Interviewer: What is the target, and where does the antibody sit on it?

Designer: It is a SnoaL-like domain-containing protein from Actinomycetes, possibly just one domain of it. The site spans helices, loops and a stretch of strand. All structures and binding outcomes here are a model's predictions, not measurements.

Interviewer: The target sequence is: MTTAVETTLAHFNAWTGGDFEEALRHVSPDVVCDTPNGTLTGPEAYRGFMGPFAASLRSSKLLAAFGDDHQALIMYDAETALVADAPGAELHTVRDGLITSIKIIFDRQPFVEARRS

The starting antibody Fv is: VH: EVQLVESGGGLVQPGGSLRLSCATSGYTFSGNRIHWMRQAPGKGLEWVAGISPDTGHASHNQRFMDRFTISVDKSTSTAYMQMNSLRAEDTAVYYCARKGVNNDENSYGFGMVWGQGTLVTVSS VL: DIQMTQSPSSLSASVGDRVTITCRASQDIYDVLNWYQQKPGKAPKLLIYYKNALESGVPSRFSGSGSGTDYTLTISSLQPEDFATYYCQQTWKTPYTFGQGTKVEIK

Modelled complex:
């Protein structure tokens, strides 16, 4: 039996390691992702949001991971081509080895500013 | 210094098999995906597959998936590609490459590093 | 599969010239595009990722631009070491397809 943390870390290692298709293998077809930009439903909407971020990634560092059989919470630092300091936190709900719910918290403002320049 | 060294290429008849190796060094093997690309003589680049060293899960270009199988050995920090039922159109230089965007605190592993390539020739 | 079409297939240029290479995707790839340089007998070298981010050690005369399906690599002042073949690659969806290449030759 895979804990929620194990699923979440496999997903994290895949998208930070440059293969978003592998990351999507851990995501339920019914996934709902809550972001500061709004709610995303389904793997393709999630890819549209997270895929470009992952593709822009220069480095990352996992700061903490906690969880139980059903949920996992991670926090990480990230450096991207657009934003040099882009920390994030994610709460995942996992069922049957698949992520069914993602809540992402990050500061939108540096990304807004980077696009204007 | 990050290095990837491919080996195992050579001359093989149609229908034959080869096993390619990608020996890695100079970085943390786990957390860094390895990709295989190929390039037929005088032709462009083609992505073949990628593999996660942590899970052993692979993503494949579907046109090769039934004949090419990729794997890793964490204990030797080596990736492999088993190539079966080889055809003349599989003649190419095969490269492995690693994208260094991982959770390691050490930044000298960043960026994309390619091996030198190994030539596979499929000919009667 | 997402098809990547490069233009031109080849070009001749002189040192100091501004060189522009285009790459068109068969569908939106959301800026998830890389540019590579390859010299004869050598492995490709990543120049640009995520449309316009320069890989470490790549000279600033290389730049990328574009959006949606249309992308461009620009070399602002061609140097002798820039005579090579250039490839674009999308990594938005598998298979991660390359353009057919653009050979830049000395005039």
């Amino acid at each position: 039996m895979t804990t929620a943390v194990e699923t979440t870390l496999a997903h994290f290692n895949a998208w930070t390691g440059g293969d978003f298709e592998e990351a999507l293998r851990h995501v339920s077809p019914d996934v709902v992702c809550d972001t500061p930009n709004g709610t995303l439903t389904g793997p393709e909407a999630y890819r549209g949001f997270m895929g470009p971020f992952a593709a822009s990634l220069r480095s990352s560092k996992l700061l903490a991971a906690f969880g139980d059989d059903h949920q996992a919470l991670i926090m990480y630092d990230a450096e991207t081509a657009l934003v040099a300091d882009a920390p994030g936190a994610e709460l995942h709900t996992v069922r049957d080895g698949l992520i069914t719910s993602i809540k992402i918290i990050f500061d939108r403002q540096p990304f807004v500013e980077a696009r204007r320049s | 210094e990050v290095q990837l060294v491919e080996s195992g290429g050579g001359l093989v008849q149609p229908g034959g098999s080869l096993r390619l190796s990608c020996a890695t060094s100079g970085y943390t093997f786990s957390g860094n995906r390895i990709h295989w690309m190929r390039q037929a003589p005088g032709k462009g680049l083609e992505w073949v597959a990628g593999i996660s060293p942590d899970t052993g899960h692979a993503s494949h270009n579907q046109r090769f998936m039934d004949r090419f199988t990729i794997s890793v050995d964490k204990s030797t920090s080596t990736a492999y590609m088993q190539m079966n039922s080889l055809r003349a159109e599989d003649t190419a230089v095969y490269y492995c490459a690693r994208k260094g965007v991982n959770n390691d605190e050490n930044s000298y592993g960043f960026g994309m590093v390619w091996g030198q390539g190994t030539l596979v020739t499929v000919s009667s | 599969d997402i098809q990547m079409t490069q233009s031109p297939s080849s070009l001749s240029a002189s040192v100091g010239d501004r060189v522009t290479i285009t790459c068109r995707a068969s569908q939106d790839i959301y800026d998830v595009l890389n540019w590579y340089q390859q010299k004869p007998g050598k492995a490709p070298k990543l120049l640009i990722y995520y449309k316009n981010a320069l890989e470490s050690g790549v000279p600033s005369r290389f730049s990328g631009s574009g959006s949606g399906t249309d992308y461009t690599l620009t070399i602002s002042s061609l140097q002798p070491e820039d005579f090579a073949t250039y490839y674009c690659q999308q990594t938005w969806k598998t298979p991660y397809t390359f353009g057919q290449g653009t050979k830049v030759e000395i005039k």

HC and LC mean the heavy and light chains, each numbered sequentially, and unprefixed residues are the target's. The first step is HC F110→M + LC Y30→S. What do the original residues touch?

Designer: HC F110, in CDR-H3, rests against S59, while LC Y30, in CDR-L1, grazes P52. Predicted binding is improved, and both mutations carry forward. The methionine keeps the S59 contact, the serine has no stable partner, and HC H35 gains a hydrogen bond to the G17 backbone. Shedding bulky rings may let the antibody settle better, but neither mutation can be credited alone.

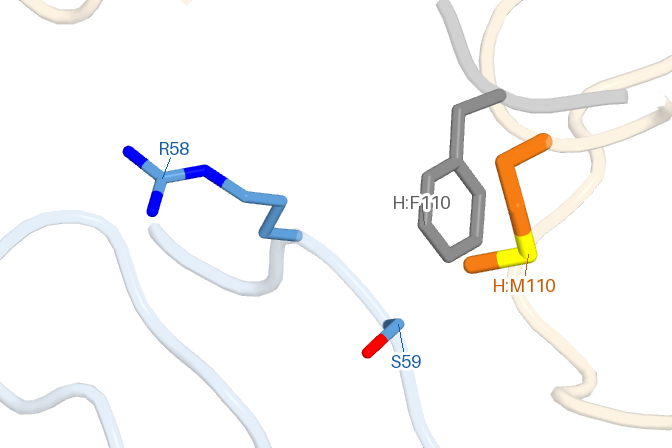
HC F110→M near R58 and S59, with the old side chain gray, the new one orange and target residues blue. These views use one predicted model apiece and draw its polar contacts as dashes; only those that persist from model to model count as bonds in the text.

Interviewer: What about HC G31→R + HC M110→P + LC W92→F?

Designer: HC G31, in CDR-H1, brushes N13, and HC M110 meets S59. LC W92, in CDR-L3, lies along R47, G51 and P52, with a backbone hydrogen bond to R47. This variant comes out ahead in the prediction and becomes the best design so far. The arginine skims G17, the proline leaves S59, and the phenylalanine covers G48 and P52. The pose shifts, letting HC S52 and HC T55 hydrogen-bond to D19 and E22 respectively, which may explain the gain.

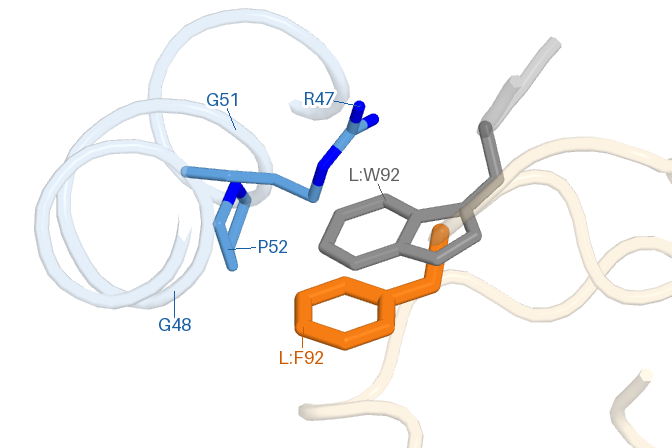
LC W92→F beside R47, G48, G51 and P52.

Interviewer: Next is HC S59→D + LC Y50→K.

Designer: HC S59, in CDR-H2, has no regular partner; LC Y50, in CDR-L2, covers P52, A55 and S56. Predicted binding is sharply reduced, and the model cannot place the antibody reliably. With no contacts to read, I can only suspect that lysine suits that uncharged patch poorly, or that aspartate is repelled by nearby E21.

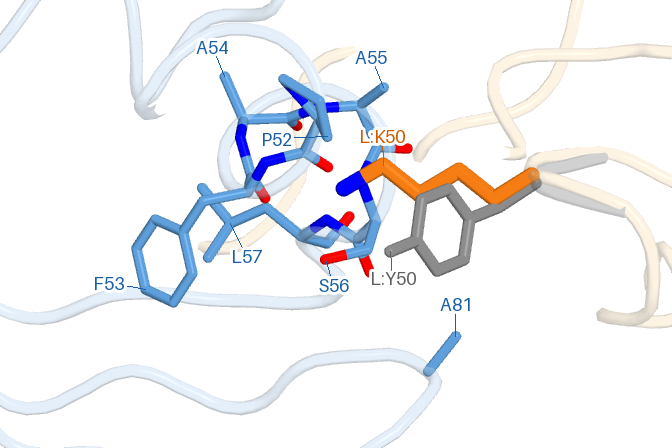
LC Y50→K laid onto the earlier design's pose, near P52, A55 and S56.

Interviewer: And LC Y96→K by itself?

Designer: That CDR-L3 tyrosine only just reaches E21. The variant scores below the best design so far. Lysine forms no salt bridge or other lasting contact, and LC S30 loses a contact it has picked up with P52. A nearby acid evidently doesn't guarantee that a positive charge helps.

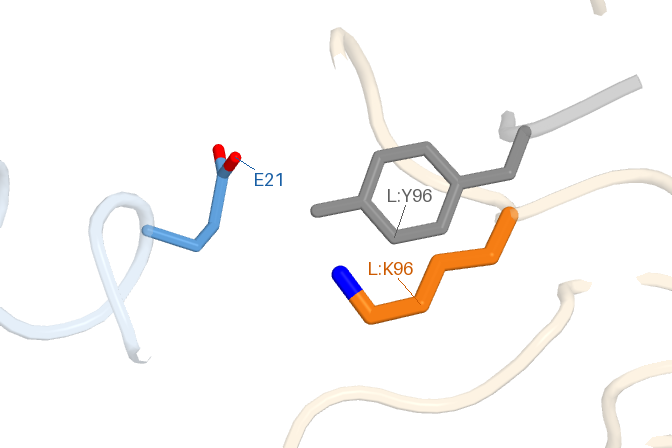
LC Y96→K near E21.

Interviewer: How does LC S30→D + LC Y49→D fare?

Designer: LC S30 sits against P52, and the framework residue LC Y49 hydrogen-bonds to R58. The pair falls far behind in the prediction. Yet both aspartates form salt bridges, LC D30 with R115 and LC D49 with R58. The pose shifts, and LC K93 loses contact with R47. The new charge pairs may not repay the cost of stripping water from the acids and losing the ring.

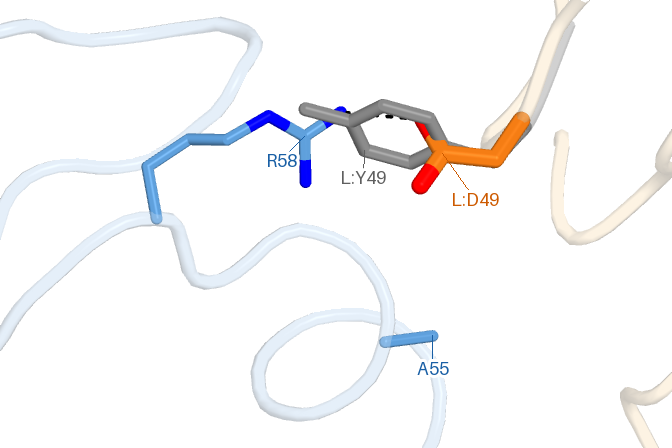
LC Y49→D near A55 and R58.

Interviewer: Then comes HC R33→I + LC Y50→W.

Designer: HC R33, in CDR-H1, forms a salt bridge with D19, and LC Y50 covers its patch around P52. Predicted binding is reduced. Isoleucine touches D19 without the charge pairing, while tryptophan hydrogen-bonds to the P52 backbone and reaches A81 and L82. Elsewhere, HC S52 loses its bond to D19, and LC K93 comes close to the like-charged R47. Either mutation could be responsible.

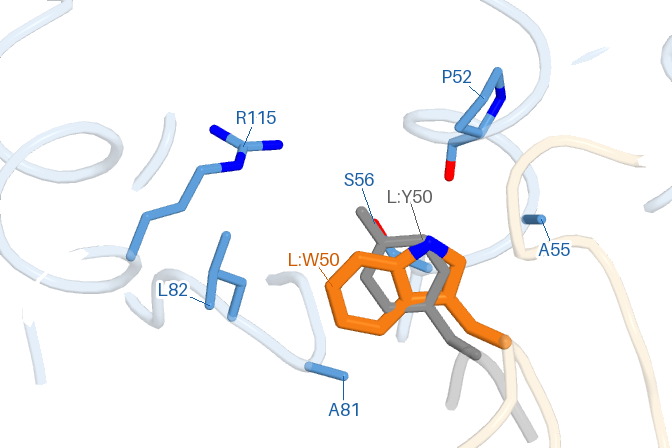
LC Y50→W among P52, A55, S56, A81 and L82.

Interviewer: What happens with HC S52→H + HC V101→Q + HC E105→R?

Designer: HC S52 bonds to D19 and touches E22. In CDR-H3, HC V101 meets G17 and HC E105 grazes N13. Together the mutations score below the best design so far. Histidine touches both acids but lacks the hydrogen bond, glutamine stays against G17, and arginine hardly reaches S59 and E79. LC Y49 also lets go of R58. The lost bonds plausibly outweigh new CDR-H3 contacts with T16 and L57.

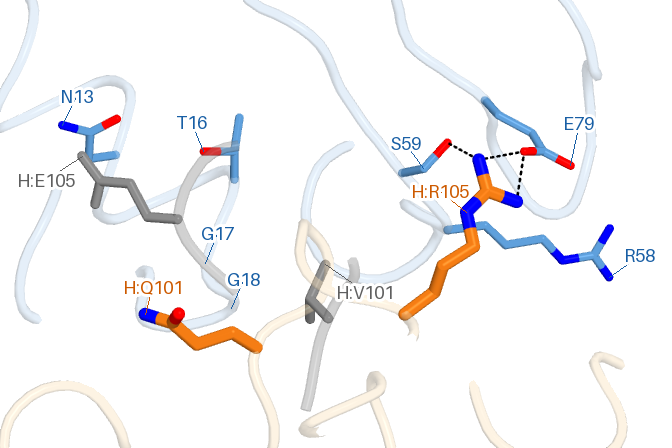
HC V101→Q and HC E105→R, with target residues including N13, G17, S59 and E79.

Interviewer: And HC A58→T?

Designer: This CDR-H2 alanine has no consistent contact. Predicted binding is essentially unchanged, so alanine stays. Threonine hydrogen-bonds to R25, but through its backbone, which needs no particular side chain.

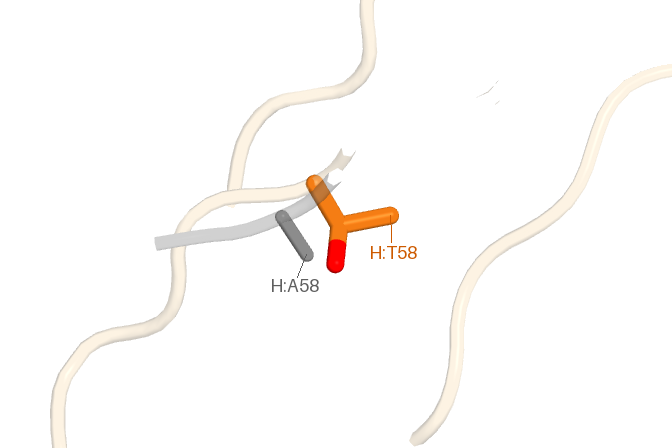
HC A58→T, with no target residue close enough to be drawn.

Interviewer: What about HC D104→T + LC Y49→L?

Designer: HC D104, in CDR-H3, hydrogen-bonds to the L62 backbone, and LC Y49 to R58. This one comes out behind in the prediction. Threonine leans on K61 instead, and leucine, which cannot replace the tyrosine's bond, merely brushes A55. Both replacements of LC Y49 accompany a setback, suggesting the tyrosine matters, though neither is tested alone.

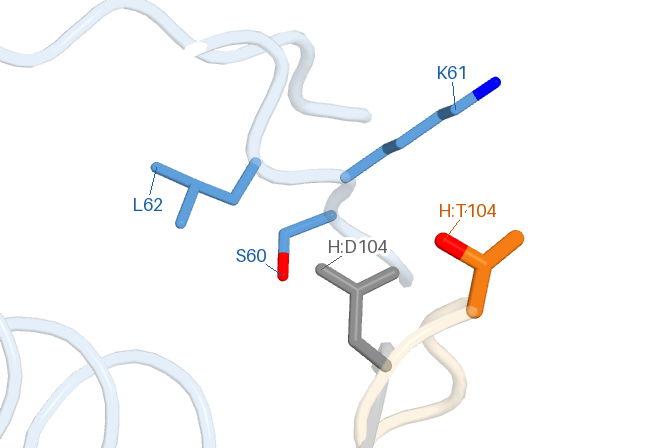
HC D104→T beside S60, K61 and L62.

Interviewer: Now LC Y50→L, alone.

Designer: The tyrosine lies over P52, A55 and S56. The variant scores about level, and tyrosine is kept. Leucine still meets P52 and S56, although LC S30 and LC F92 slip off P52. A moderate hydrophobic side chain seems sufficient here.

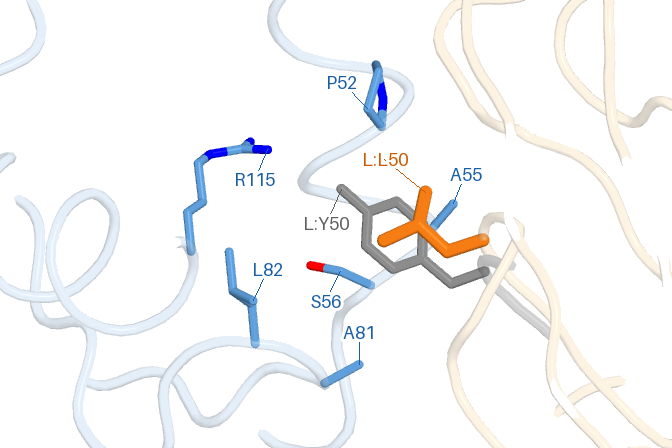
LC Y50→L near P52, A55 and S56.

Interviewer: What does LC Y96→E do?

Designer: It replaces the tyrosine at the fringe of E21. Predicted binding is about the same, and the mutation is not retained. Glutamate finds no stable partner. The ring appears dispensable, but the contacts don't explain why glutamate is tolerated when lysine is not.

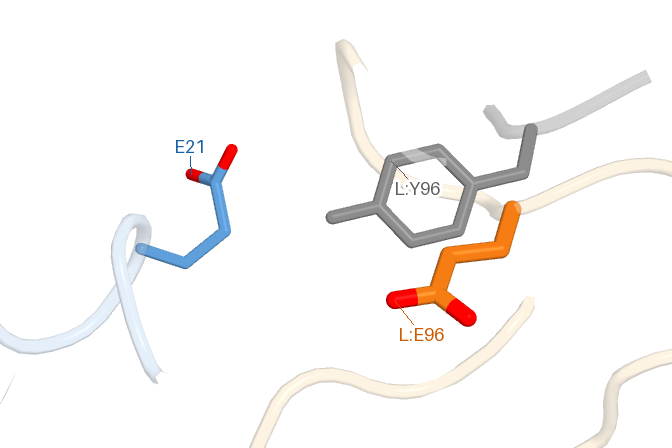
LC Y96→E near E21.

Interviewer: And HC R33→A?

Designer: That removes the arginine's salt bridge with D19. The variant scores above the best design so far and takes its place. Alanine still touches D19, and its backbone hydrogen-bonds to that of G17. HC H57 gains contact with E22 while losing a bond to R25, and HC V101 reaches S59. Removing the long charged side chain may let the backbones pair. The earlier isoleucine shows no such bond, though it comes with another mutation.

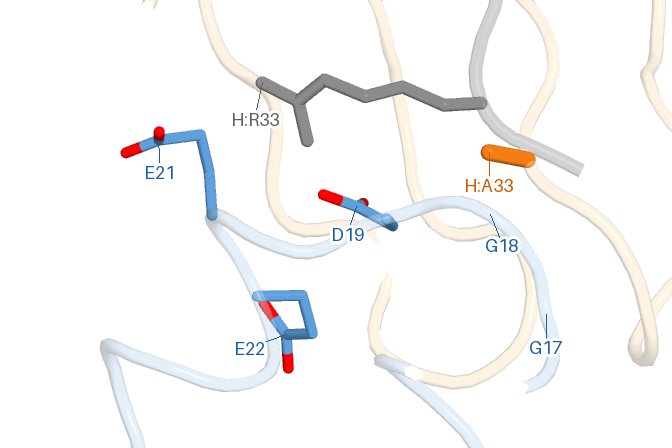
HC R33→A beside G17, G18, D19, E21 and E22.

Interviewer: From there, HC A33→Y + LC S30→K?

Designer: HC A33 has those G17 and D19 contacts, and LC S30 now only skims P52. The prediction puts this pair roughly even, so neither carries forward. Tyrosine touches D19 without the backbone bond, and lysine rests on P52. The effects might cancel, or neither that bond nor small size may be essential.

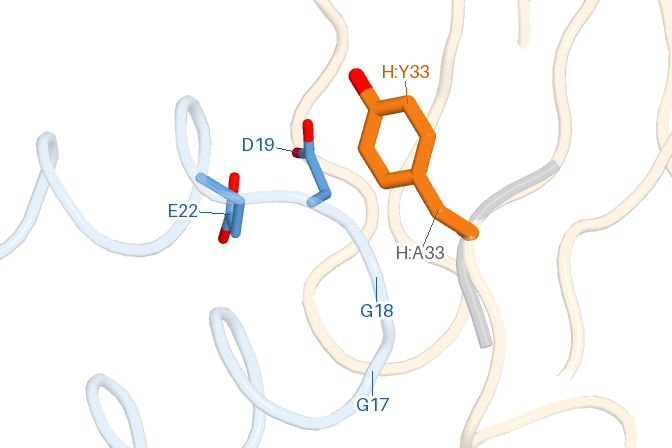
HC A33→Y near G17, G18, D19 and E22.

Interviewer: How about HC S59→A?

Designer: The serine lightly touches E21 and R25. Predicted binding hardly moves, and serine stays. Alanine makes no sustained contact, while HC H57 switches its hydrogen bond from E22 to R25. The hydroxyl seems to contribute little.

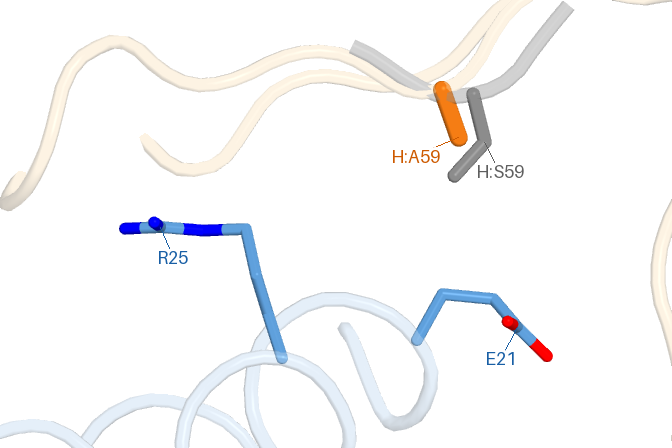
HC S59→A near E21 and R25.

Interviewer: And HC N102→K?

Designer: This CDR-H3 asparagine pairs its backbone with those of R58 and S60. The variant comes out neither ahead nor behind in the prediction and is set aside. Lysine preserves the pairing and adds contact with S59, so the main chain probably does the work.

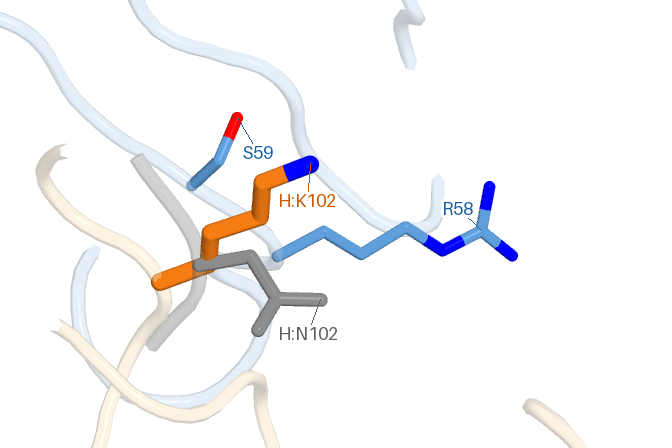
HC N102→K beside R58 and S59.

Interviewer: What if it is HC R31→K + HC N102→K?

Designer: HC R31 now hydrogen-bonds to N13, and HC N102 pairs with the strand. Again, predicted binding is unchanged. HC K31 only brushes N13 and G17, while HC K102 behaves as before. The bond to N13 therefore looks optional.

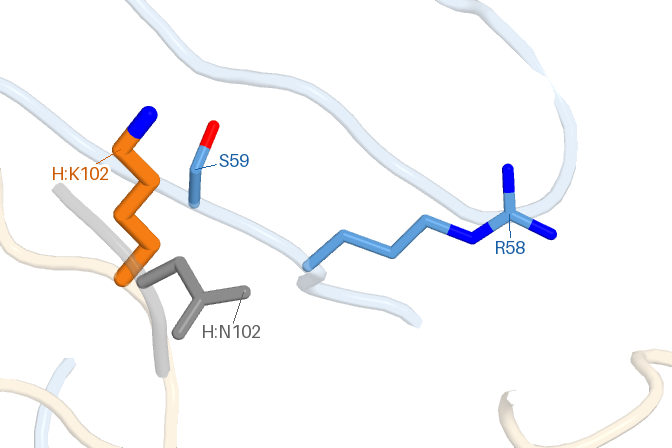
HC N102→K, from the paired mutation, beside R58 and S59.

Interviewer: Which design is best overall?

Designer: The one carrying HC G31→R + HC R33→A + HC F110→P + LC Y30→S + LC W92→F. It scores far above the start, with a confidently predicted interface.

Its sequence is: VH: EVQLVESGGGLVQPGGSLRLSCATSGYTFSRNAIHWMRQAPGKGLEWVAGISPDTGHASHNQRFMDRFTISVDKSTSTAYMQMNSLRAEDTAVYYCARKGVNNDENSYGPGMVWGQGTLVTVSS VL: DIQMTQSPSSLSASVGDRVTITCRASQDISDVLNWYQQKPGKAPKLLIYYKNALESGVPSRFSGSGSGTDYTLTISSLQPEDFATYYCQQTFKTPYTFGQGTKVEIK

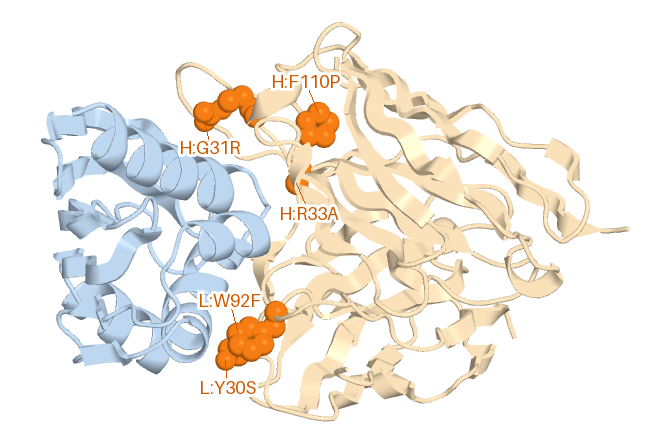
The final complex, with the target pale blue, the binder pale orange and side chains that differ from the start as orange spheres.

Interviewer: So what does this target want from a binder?

Designer: The predictions favor neutral hydrogen-bonding residues at D19 and E22, supplied by HC S52, HC T55 and HC H57, with alanine rather than arginine at HC 33. Along R58 to S60, they favor backbone pairing through HC 102, where either asparagine or lysine serves, and tyrosine at LC 49 facing R58. The surface from G48 to S56 suits hydrophobic cover: phenylalanine at LC 92, valine at LC 32, and tyrosine or leucine at LC 50.

They disfavor lysine at LC 96 and, less certainly because the mutations come in groups, lysine or tryptophan at LC 50, histidine at HC 52, and aspartates at LC 30 and LC 49. Avoid adding a charge merely because an opposite one is near. LC K93 keeps its salt bridge with E44, but the variant that adds salt bridges falls far behind in the prediction, and the one that simply removes the D19 bridge comes out ahead.